# Mutational analysis of a nanobody against a DUF2247 protein

The target was a DUF2247 domain-containing protein from Bacilli, or possibly one domain of it: MKLADFRKRGLKYSWKTIYVGITQFFLTEEAISDYAVELMEKGDDSEIICDLAWQVDSNDLDQVLSDIKNSFFPNLKVEEIKQEERKLRLIHLTDLKEKNLDEKELLEEITKFYDDHDYPEEMASFIPYMPQEFASTNQDMVNRFYDFLRSEKTKLISELKGNCEQIR

The starting binder was a 116-residue nanobody: EVQLVESGGGLVQAGGSLRLFCAASGFDDDVYLSAWLRQAPGKRREWVALIVDDGITAYADSVKDRFTISRDNAKNTVSLQMNSLKPEDTAIYFCARREDGGNFLWGQGTQVTVSS

The two are predicted to dock like this:
């Protein structure tokens, strides 16, 4: 996943997005320098931003992430983490949809994501091994997955419109 | 394959000036960030000056108002004008580029020595 994937889908990102994305293995450390350069292109010449553009090293990643948190959002709340997770999840799952996998392969990949990401409650209705209220075909579960992606995108866009913050 | 080659380093007296050059072999239209970095003996490599595609520049506080980064797109070169040099500016100076897609390219470095 790259920052370009957010832009492609009209989703906003910030230092919180990058922190959560890296710590939860959606993003790699290159996202730090990508975002720092983007901020420089918008006129941010502060020393911390210039340092982040060039000094990211995989051996020092934990310290770099700590410096980002302390500089930009020292009090990261659980609800903020969950909001970033929902954006990252939407991008990942939309990418799976766009691969044009057959229904069985798609459900296998969705199930792998569900297993790897602490069993998101809102995904249970399209996971084949989870109890279903009614007998469901693979096509029924894939249709619920598509409805989920559409609903999540609408909710996330609506939430962003209600919050006109300058993001750094 | 794009290669970066630095030149213009050498020995200079304190208060003097040097101009470093960074030439790229081959054409690379995807470069959007160029920089000069330096590594003093026993220290970590640090950025010194940056230039973004649209001409925005930034400088480390230690060199601000003394150093000037510039880019010549026709020659595919980046230069660093270093004025009012101090002994603490003694380092190996590297040019670097960041390409679209996140790849970094580094030169071999050129030695700058400032004597008191």
């Amino acid at each position: 996943m790259k920052l370009a994937d957010f832009r492609k889908r009209g989703l906003k990102y910030s230092w919180k997005t990058i922190y959560v994305g890296i710590t939860q293995f959606f993003l790699t450390e290159e996202a730090i320098s990508d975002y720092a350069v983007e901020l420089m292109e918008k006129g941010d010449d502060s020393e911390i931003i210039c340092d982040l553009a060039w000094q990211v090293d995989s051996n020092d990643l934990d310290q770099v992430l700590s410096d980002i948190k302390n500089s930009f959002f020292p009090n990261l709340k659980v609800e903020e983490i969950k909001q970033e997770e929902r954006k990252l999840r939407l991008i990942h799952l939309t990418d799976l949809k766009e691969k044009n996998l057959d229904e069985k392969e798609l459900l296998e990949e969705i199930t792998k994501f569900y297993d790897d990401h602490d069993y998101p409650e809102e995904m249970a209705s399209f996971i084949p091994y989870m109890p279903q209220e009614f007998a469901s075909t693979n096509q029924d579960m894939v249709n619920r997955f598509y409805d989920f992606l559409r609903s999540e995108k609408t909710k996330l866009i609506s939430e962003l419109k209600g919050n006109c913050e300058q993001i750094r | 394959e794009v290669q970066l080659v630095e030149s213009g380093g050498g020995l200079v007296q304190a208060g003097g000036s040097l101009r470093l050059f960074c030439a790229a072999s081959g054409f690379d239209d995807d470069v959007y960030l160029s920089a000069w970095l330096r590594q003093a003996p026993g220290k970590r490599r640090e950025w010194v000056a940056l230039i973004v595609d649209d001409g925005i520049t930034a400088y480390a506080d230690s060199v601000k108002d003394r150093f000037t980064i510039s880019r010549d797109n026709a020659k595919n070169t980046v230069s660093l004008q270093m004025n009012s040099l101090k002994p603490e500016d003694t380092a190996i100076y590297f040019c670097a580029r960041r390409e679209d897609g996140g790849n970094f390219l580094w030169g071999q470095g050129t030695q700058v020595t400032v004597s008191s």

The site was largely helical and strongly acidic. Its helices included target residues E30, D34, E41, E47, D51, D60 and D67 alongside the uncharged S33, V37, M40, C50 and A53, while loops supplied D45, W54, Q55 and D57.

All structures and outcomes reported here were predicted by a model and remain unverified by experiment. Each variant was built on and compared with the best design at that point, termed the parent. Residues are numbered sequentially along each chain, not by an antibody scheme.

## Positions across the three CDRs

Under L33M in CDR1 and R98M in CDR3, predicted affinity for the target went down. Neither this variant nor the starting design could be placed reliably on the target, so no contacts explained the decline. Removing a positive charge may have been unhelpful against so acidic a surface.

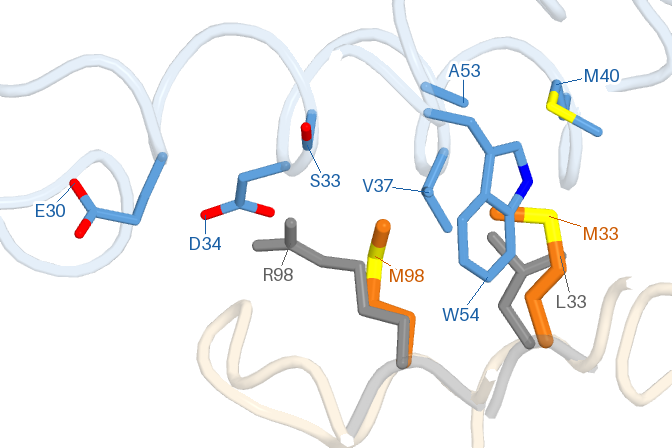
Binder mutations L33M and R98M near target D34, M40 and W54, with old side chains in gray, new ones in orange and target residues in blue. The close-ups each come from a single predicted structure, whose polar contacts are dashed; the text counts only contacts that most of the models share.

Pairing Y32L in CDR1 with R98M was, on my reading of the prediction, a loss for binding. Both mutations exchanged hydrogen-bonding side chains for hydrophobic ones, but the binding geometry remained uncertain and their effects could not be separated.

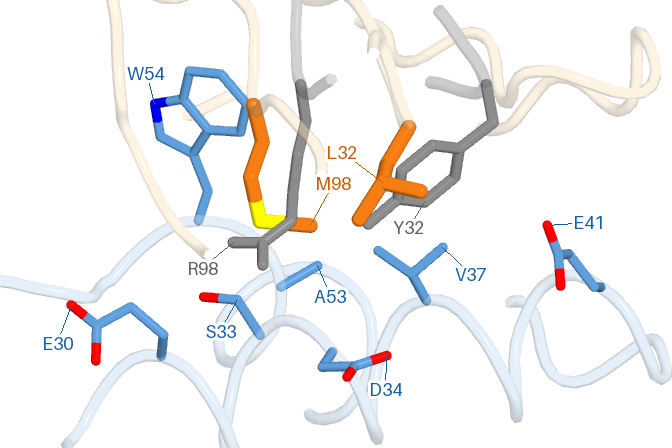
Binder mutations Y32L and R98M near target D34, V37, E41 and W54.

The mutant combining L50F in CDR2 with R97K and R98Q in CDR3 was expected to bind less avidly than the parent. Again there was no dependable complex to interpret. All three variants so far had lost binder R98, which suggested a role for that arginine without isolating it.

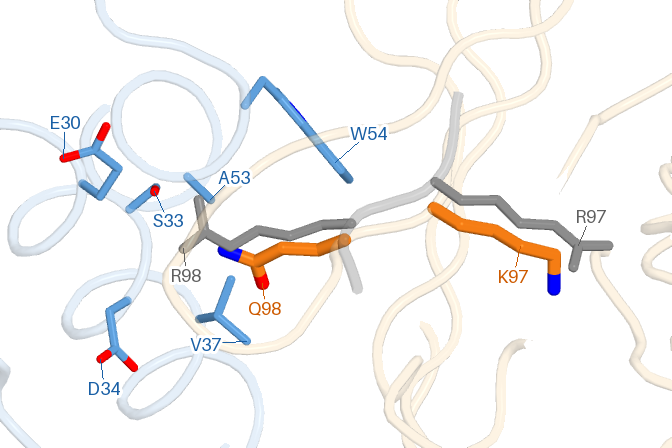
Binder mutations R97K and R98Q near target E30, S33, D34 and W54.

According to the model, A58L in CDR2 likely diminished binding. Leucine offered more hydrophobic surface than alanine, but with neither residue confidently located, the cause was unclear. The starting design remained the parent.

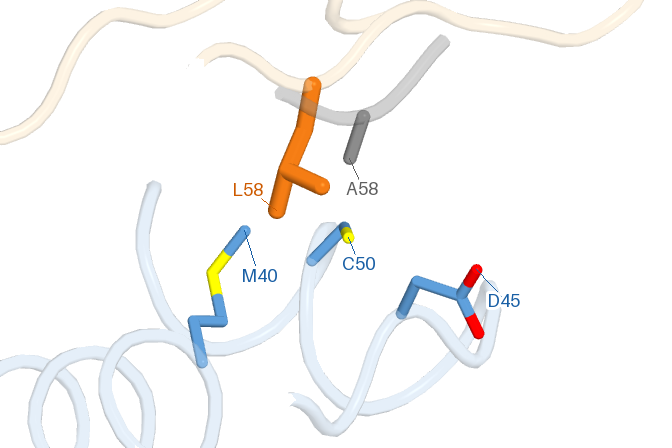
Binder mutation A58L near target M40, D45 and C50.

The modeled complex suggested that F104Q in CDR3 tightened binding relative to the parent. For the first time the nanobody took up a well-defined position, with its Q104 resting against target W54. Glutamine is slimmer and more polar than phenylalanine, and may have better suited a tryptophan with polar neighbors. F104Q was carried forward.

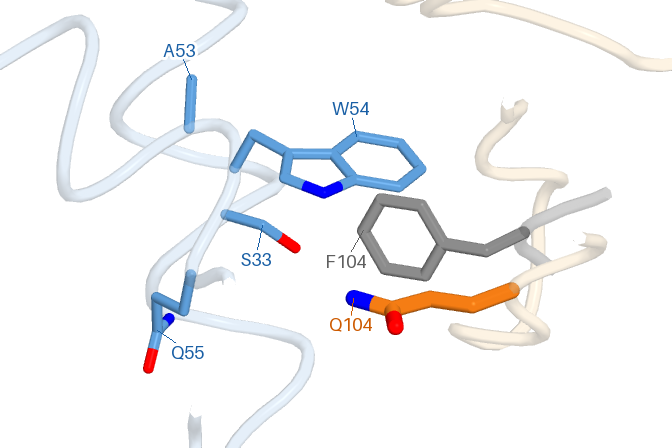
Binder mutation F104Q near target S33, A53, W54 and Q55.

## CDR2 and the surface at target D45 and C50

With A58Y in CDR2 and G101L in CDR3, computed affinity rose sharply. Binder A58 had only grazed target M40 and C50, whereas the larger Y58 lay against D45 and C50. Binder G101 had brushed target E30, and L101 found no consistent partner.

The nanobody also shifted as a whole. Its Y32 traded a hydrogen bond to target D34 for packing against E41, and its L33 moved from target A53 to M40. In the framework, binder L37 lost contact with target V56, while binder R44 gained a salt bridge to target D51. The improvement may have reflected this rearrangement and could not be assigned to either mutation alone. Both entered the parent.

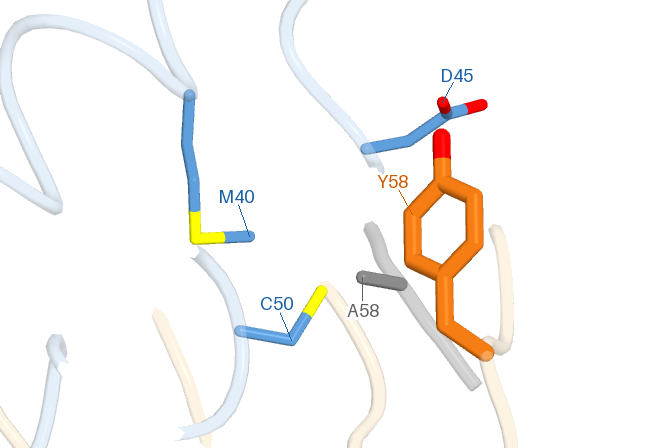
Binder mutation A58Y near target M40, D45 and C50.

I read Y58L as a non-event for predicted binding. Leucine kept the contact with target D45 but not with C50, and binder R98 lost a hydrogen bond to the backbone of target S33. The aromatic ring thus appeared dispensable in this background, although the parent retained Y58.

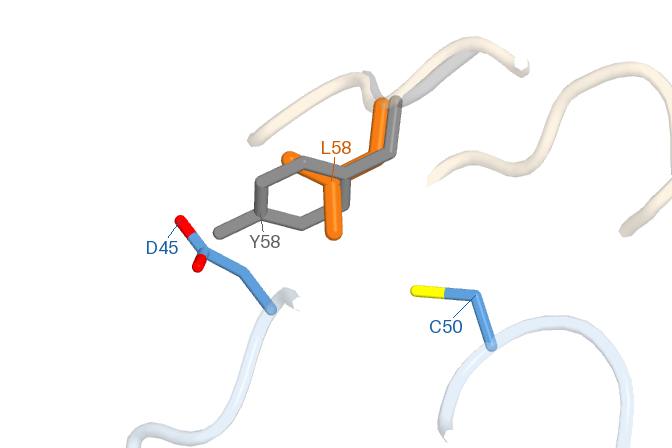
Binder mutation Y58L near target D45 and C50.

## The surface surrounding target W54

The Y32E and Q104T double mutant was predicted to bind far less avidly than the parent. Binder Y32 had covered target V37 and E41. Binder Q104 had packed against target W54 and Q55 while hydrogen bonding to S33 and the Q55 backbone. The variant had no reliable placement. Glutamate may have been repelled by target E41, and the short, branched threonine may have lacked the reach of glutamine.

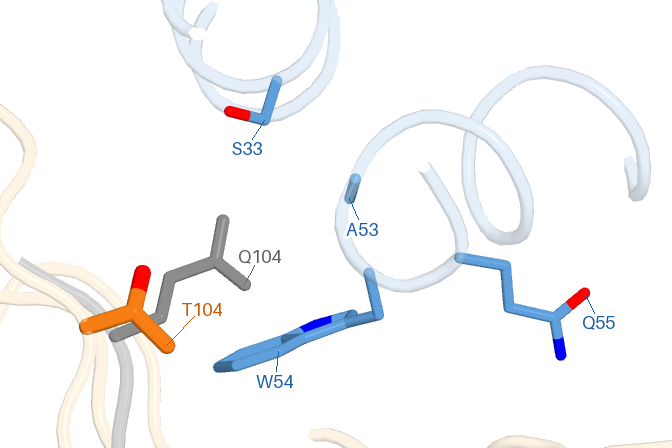
Binder mutation Q104T near target S33, W54 and Q55.

From what the model indicated, A35I, Y58L and R97T together likely weakened binding severely. In the parent, binder A35 sat against target W54, which binder R97 only skimmed, and binder Y58 met target D45 and C50. The variant's orientation was uncertain. Since Y58L alone had been tolerated, suspicion fell on the other two mutations, with crowding of the tryptophan by isoleucine one plausible cause.

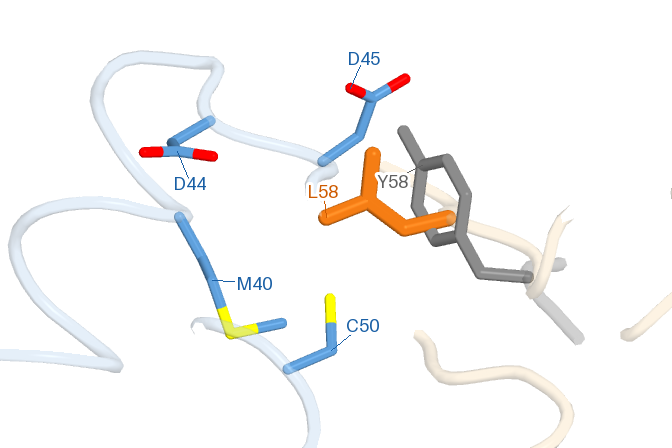
Binder mutation Y58L near target M40, D44, D45 and C50.

Modeling of Y32N, L33F and G102Y suggested much looser binding than in the parent. Binder N32 replaced the tyrosine's packing on target V37 and E41 with a hydrogen bond to E41. Binder F33 kept the leucine's contacts with target M40 and W54 and added E41. Where binder G102 had scarcely reached target D34, Y102 leaned on it and hydrogen bonded to target R7.

Elsewhere, however, binder L50 parted from target C50, and binder R98 lost its hydrogen bonds to the side chain and backbone of target S33. The added bulk may have made local contacts at the expense of more valuable ones.

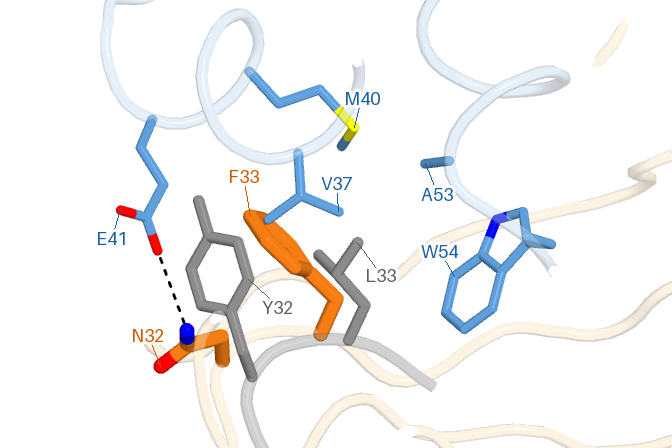
Binder mutations Y32N and L33F near target V37, M40, E41 and W54.

Under G102N alone, predicted affinity fell steeply. The glycine's marginal contact with target D34 did not account for this, and the variant gave no trustworthy complex. Both replacements tried at binder position 102 added a side chain, so CDR3 may have needed the small size or backbone freedom of glycine.

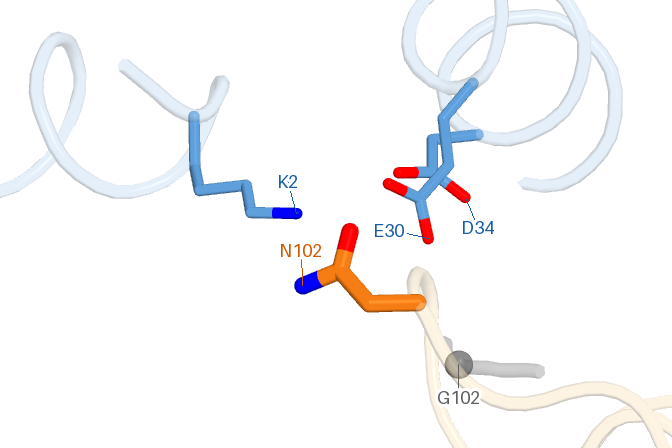
Binder mutation G102N near target K2, E30 and D34.

## The target's hydrophobic patch and its acidic rim

Taken together, L50F and Y58F amounted to a large loss for modeled binding. Binder L50 had nestled against target M40 and C50, and binder Y58 against target D45 and C50, but neither phenylalanine could be positioned with confidence. Because position 58 had tolerated leucine, and hence the absence of a hydroxyl, a poorly fitting ring at position 50 seemed the likelier cause.

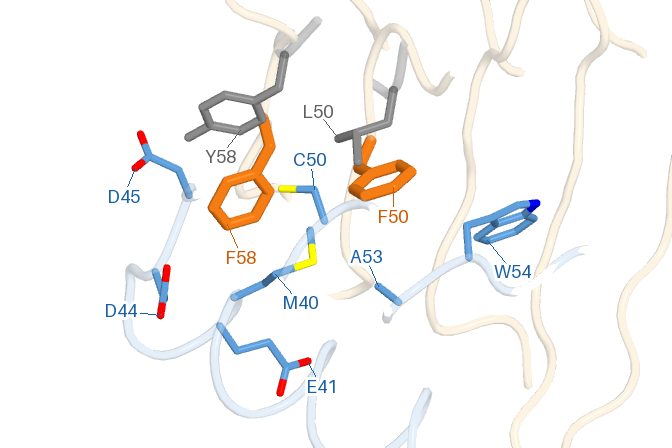
Binder mutations L50F and Y58F near target M40, D45, C50 and W54.

The A35W mutant was expected to hold the target much less avidly than the parent did. The alanine's contact with target W54 gave way to an ill-defined complex. As with the earlier variant containing A35I, the result fitted the idea that a small residue here left room for the target's indole ring.

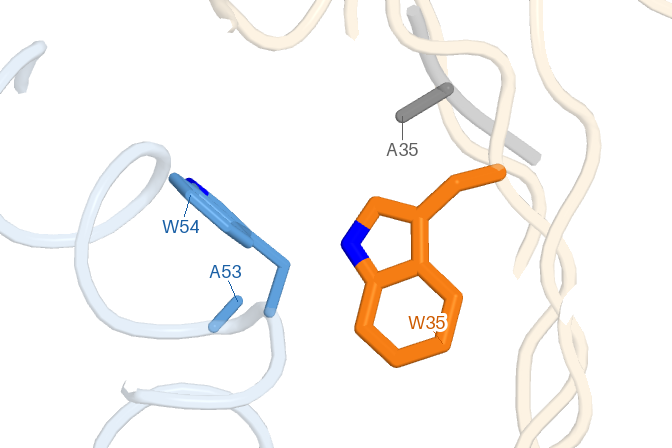
Binder mutation A35W near target A53 and W54.

By the model's account, R98N likely diminished binding greatly. The binder's arginine had formed a salt bridge with target D34, hydrogen bonded to S33 and to the backbones of S33 and A53, and lain along S33, V37 and W54. With asparagine, no convincing arrangement emerged. A short, neutral amide presumably could supply neither the charge nor the long packing surface.

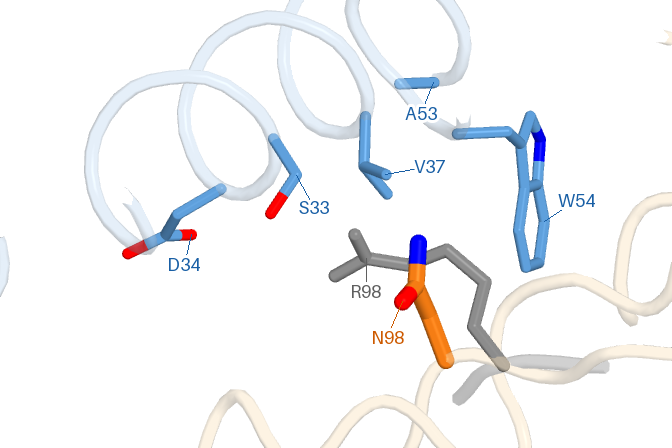
Binder mutation R98N near target S33, D34, V37, A53 and W54.

The modeled complex suggested that L33M, V52K and Y58L together tightened binding relative to the parent. Binder V52 had lacked a stable partner, whereas K52 formed a salt bridge with target D45. Binder M33 preserved the packing on target M40 and W54, and binder L58 kept target D45 while giving up C50. The backbone of binder G102 also gained a hydrogen bond to target D34. Given the earlier neutrality of Y58L, the new charge pair was an attractive explanation, although V52K was never tested alone. All three mutations were retained.

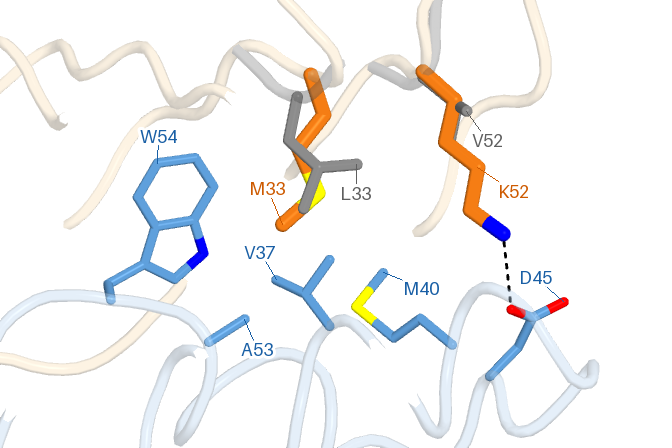
Binder mutations L33M and V52K near target M40, D45 and W54.

## The interface favored by the predictions

The best design carried L33M, V52K, A58L, G101L and F104Q. It had a confidently modeled interface and was predicted to bind far better than the starting nanobody.

Its sequence was: EVQLVESGGGLVQAGGSLRLFCAASGFDDDVYMSAWLRQAPGKRREWVALIKDDGITLYADSVKDRFTISRDNAKNTVSLQMNSLKPEDTAIYFCARREDLGNQLWGQGTQVTVSS

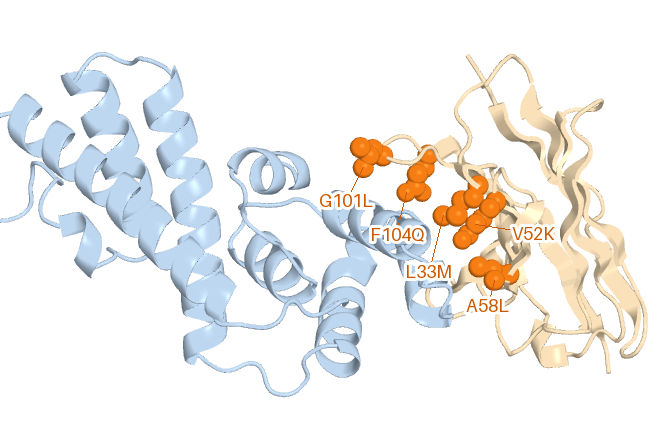
The final complex, with the target in pale blue, the binder in pale orange and side chains that differ from the start as orange spheres.

The predictions favored a binder that surrounded target W54 without crowding it. Binder M33, A35, A96, R98 and Q104 met this ring, as did the unmutated framework residues L37, W47 and W106. Alanine was preferred at position 35 and glutamine at 104, where it combined packing with hydrogen bonds. Nearby, the favored binders had tyrosine at 32, leucine or methionine at 33, leucine at 50, and tyrosine or leucine at 58.

Around this core, the predictions favored long, positively charged side chains facing the target's acids: binder R98 with target D34, binder K52 with target D45, and binder R44 with target D51 and D67. Of these, only R98 was supported by a single mutation. The changes to avoid were enlarging binder A35, adding a side chain at G102 and replacing R98 with a neutral residue. Less certainly, because they were tried only in combination, the predictions also disfavored replacing binder Y32, shortening Q104 and placing an aromatic ring at position 50.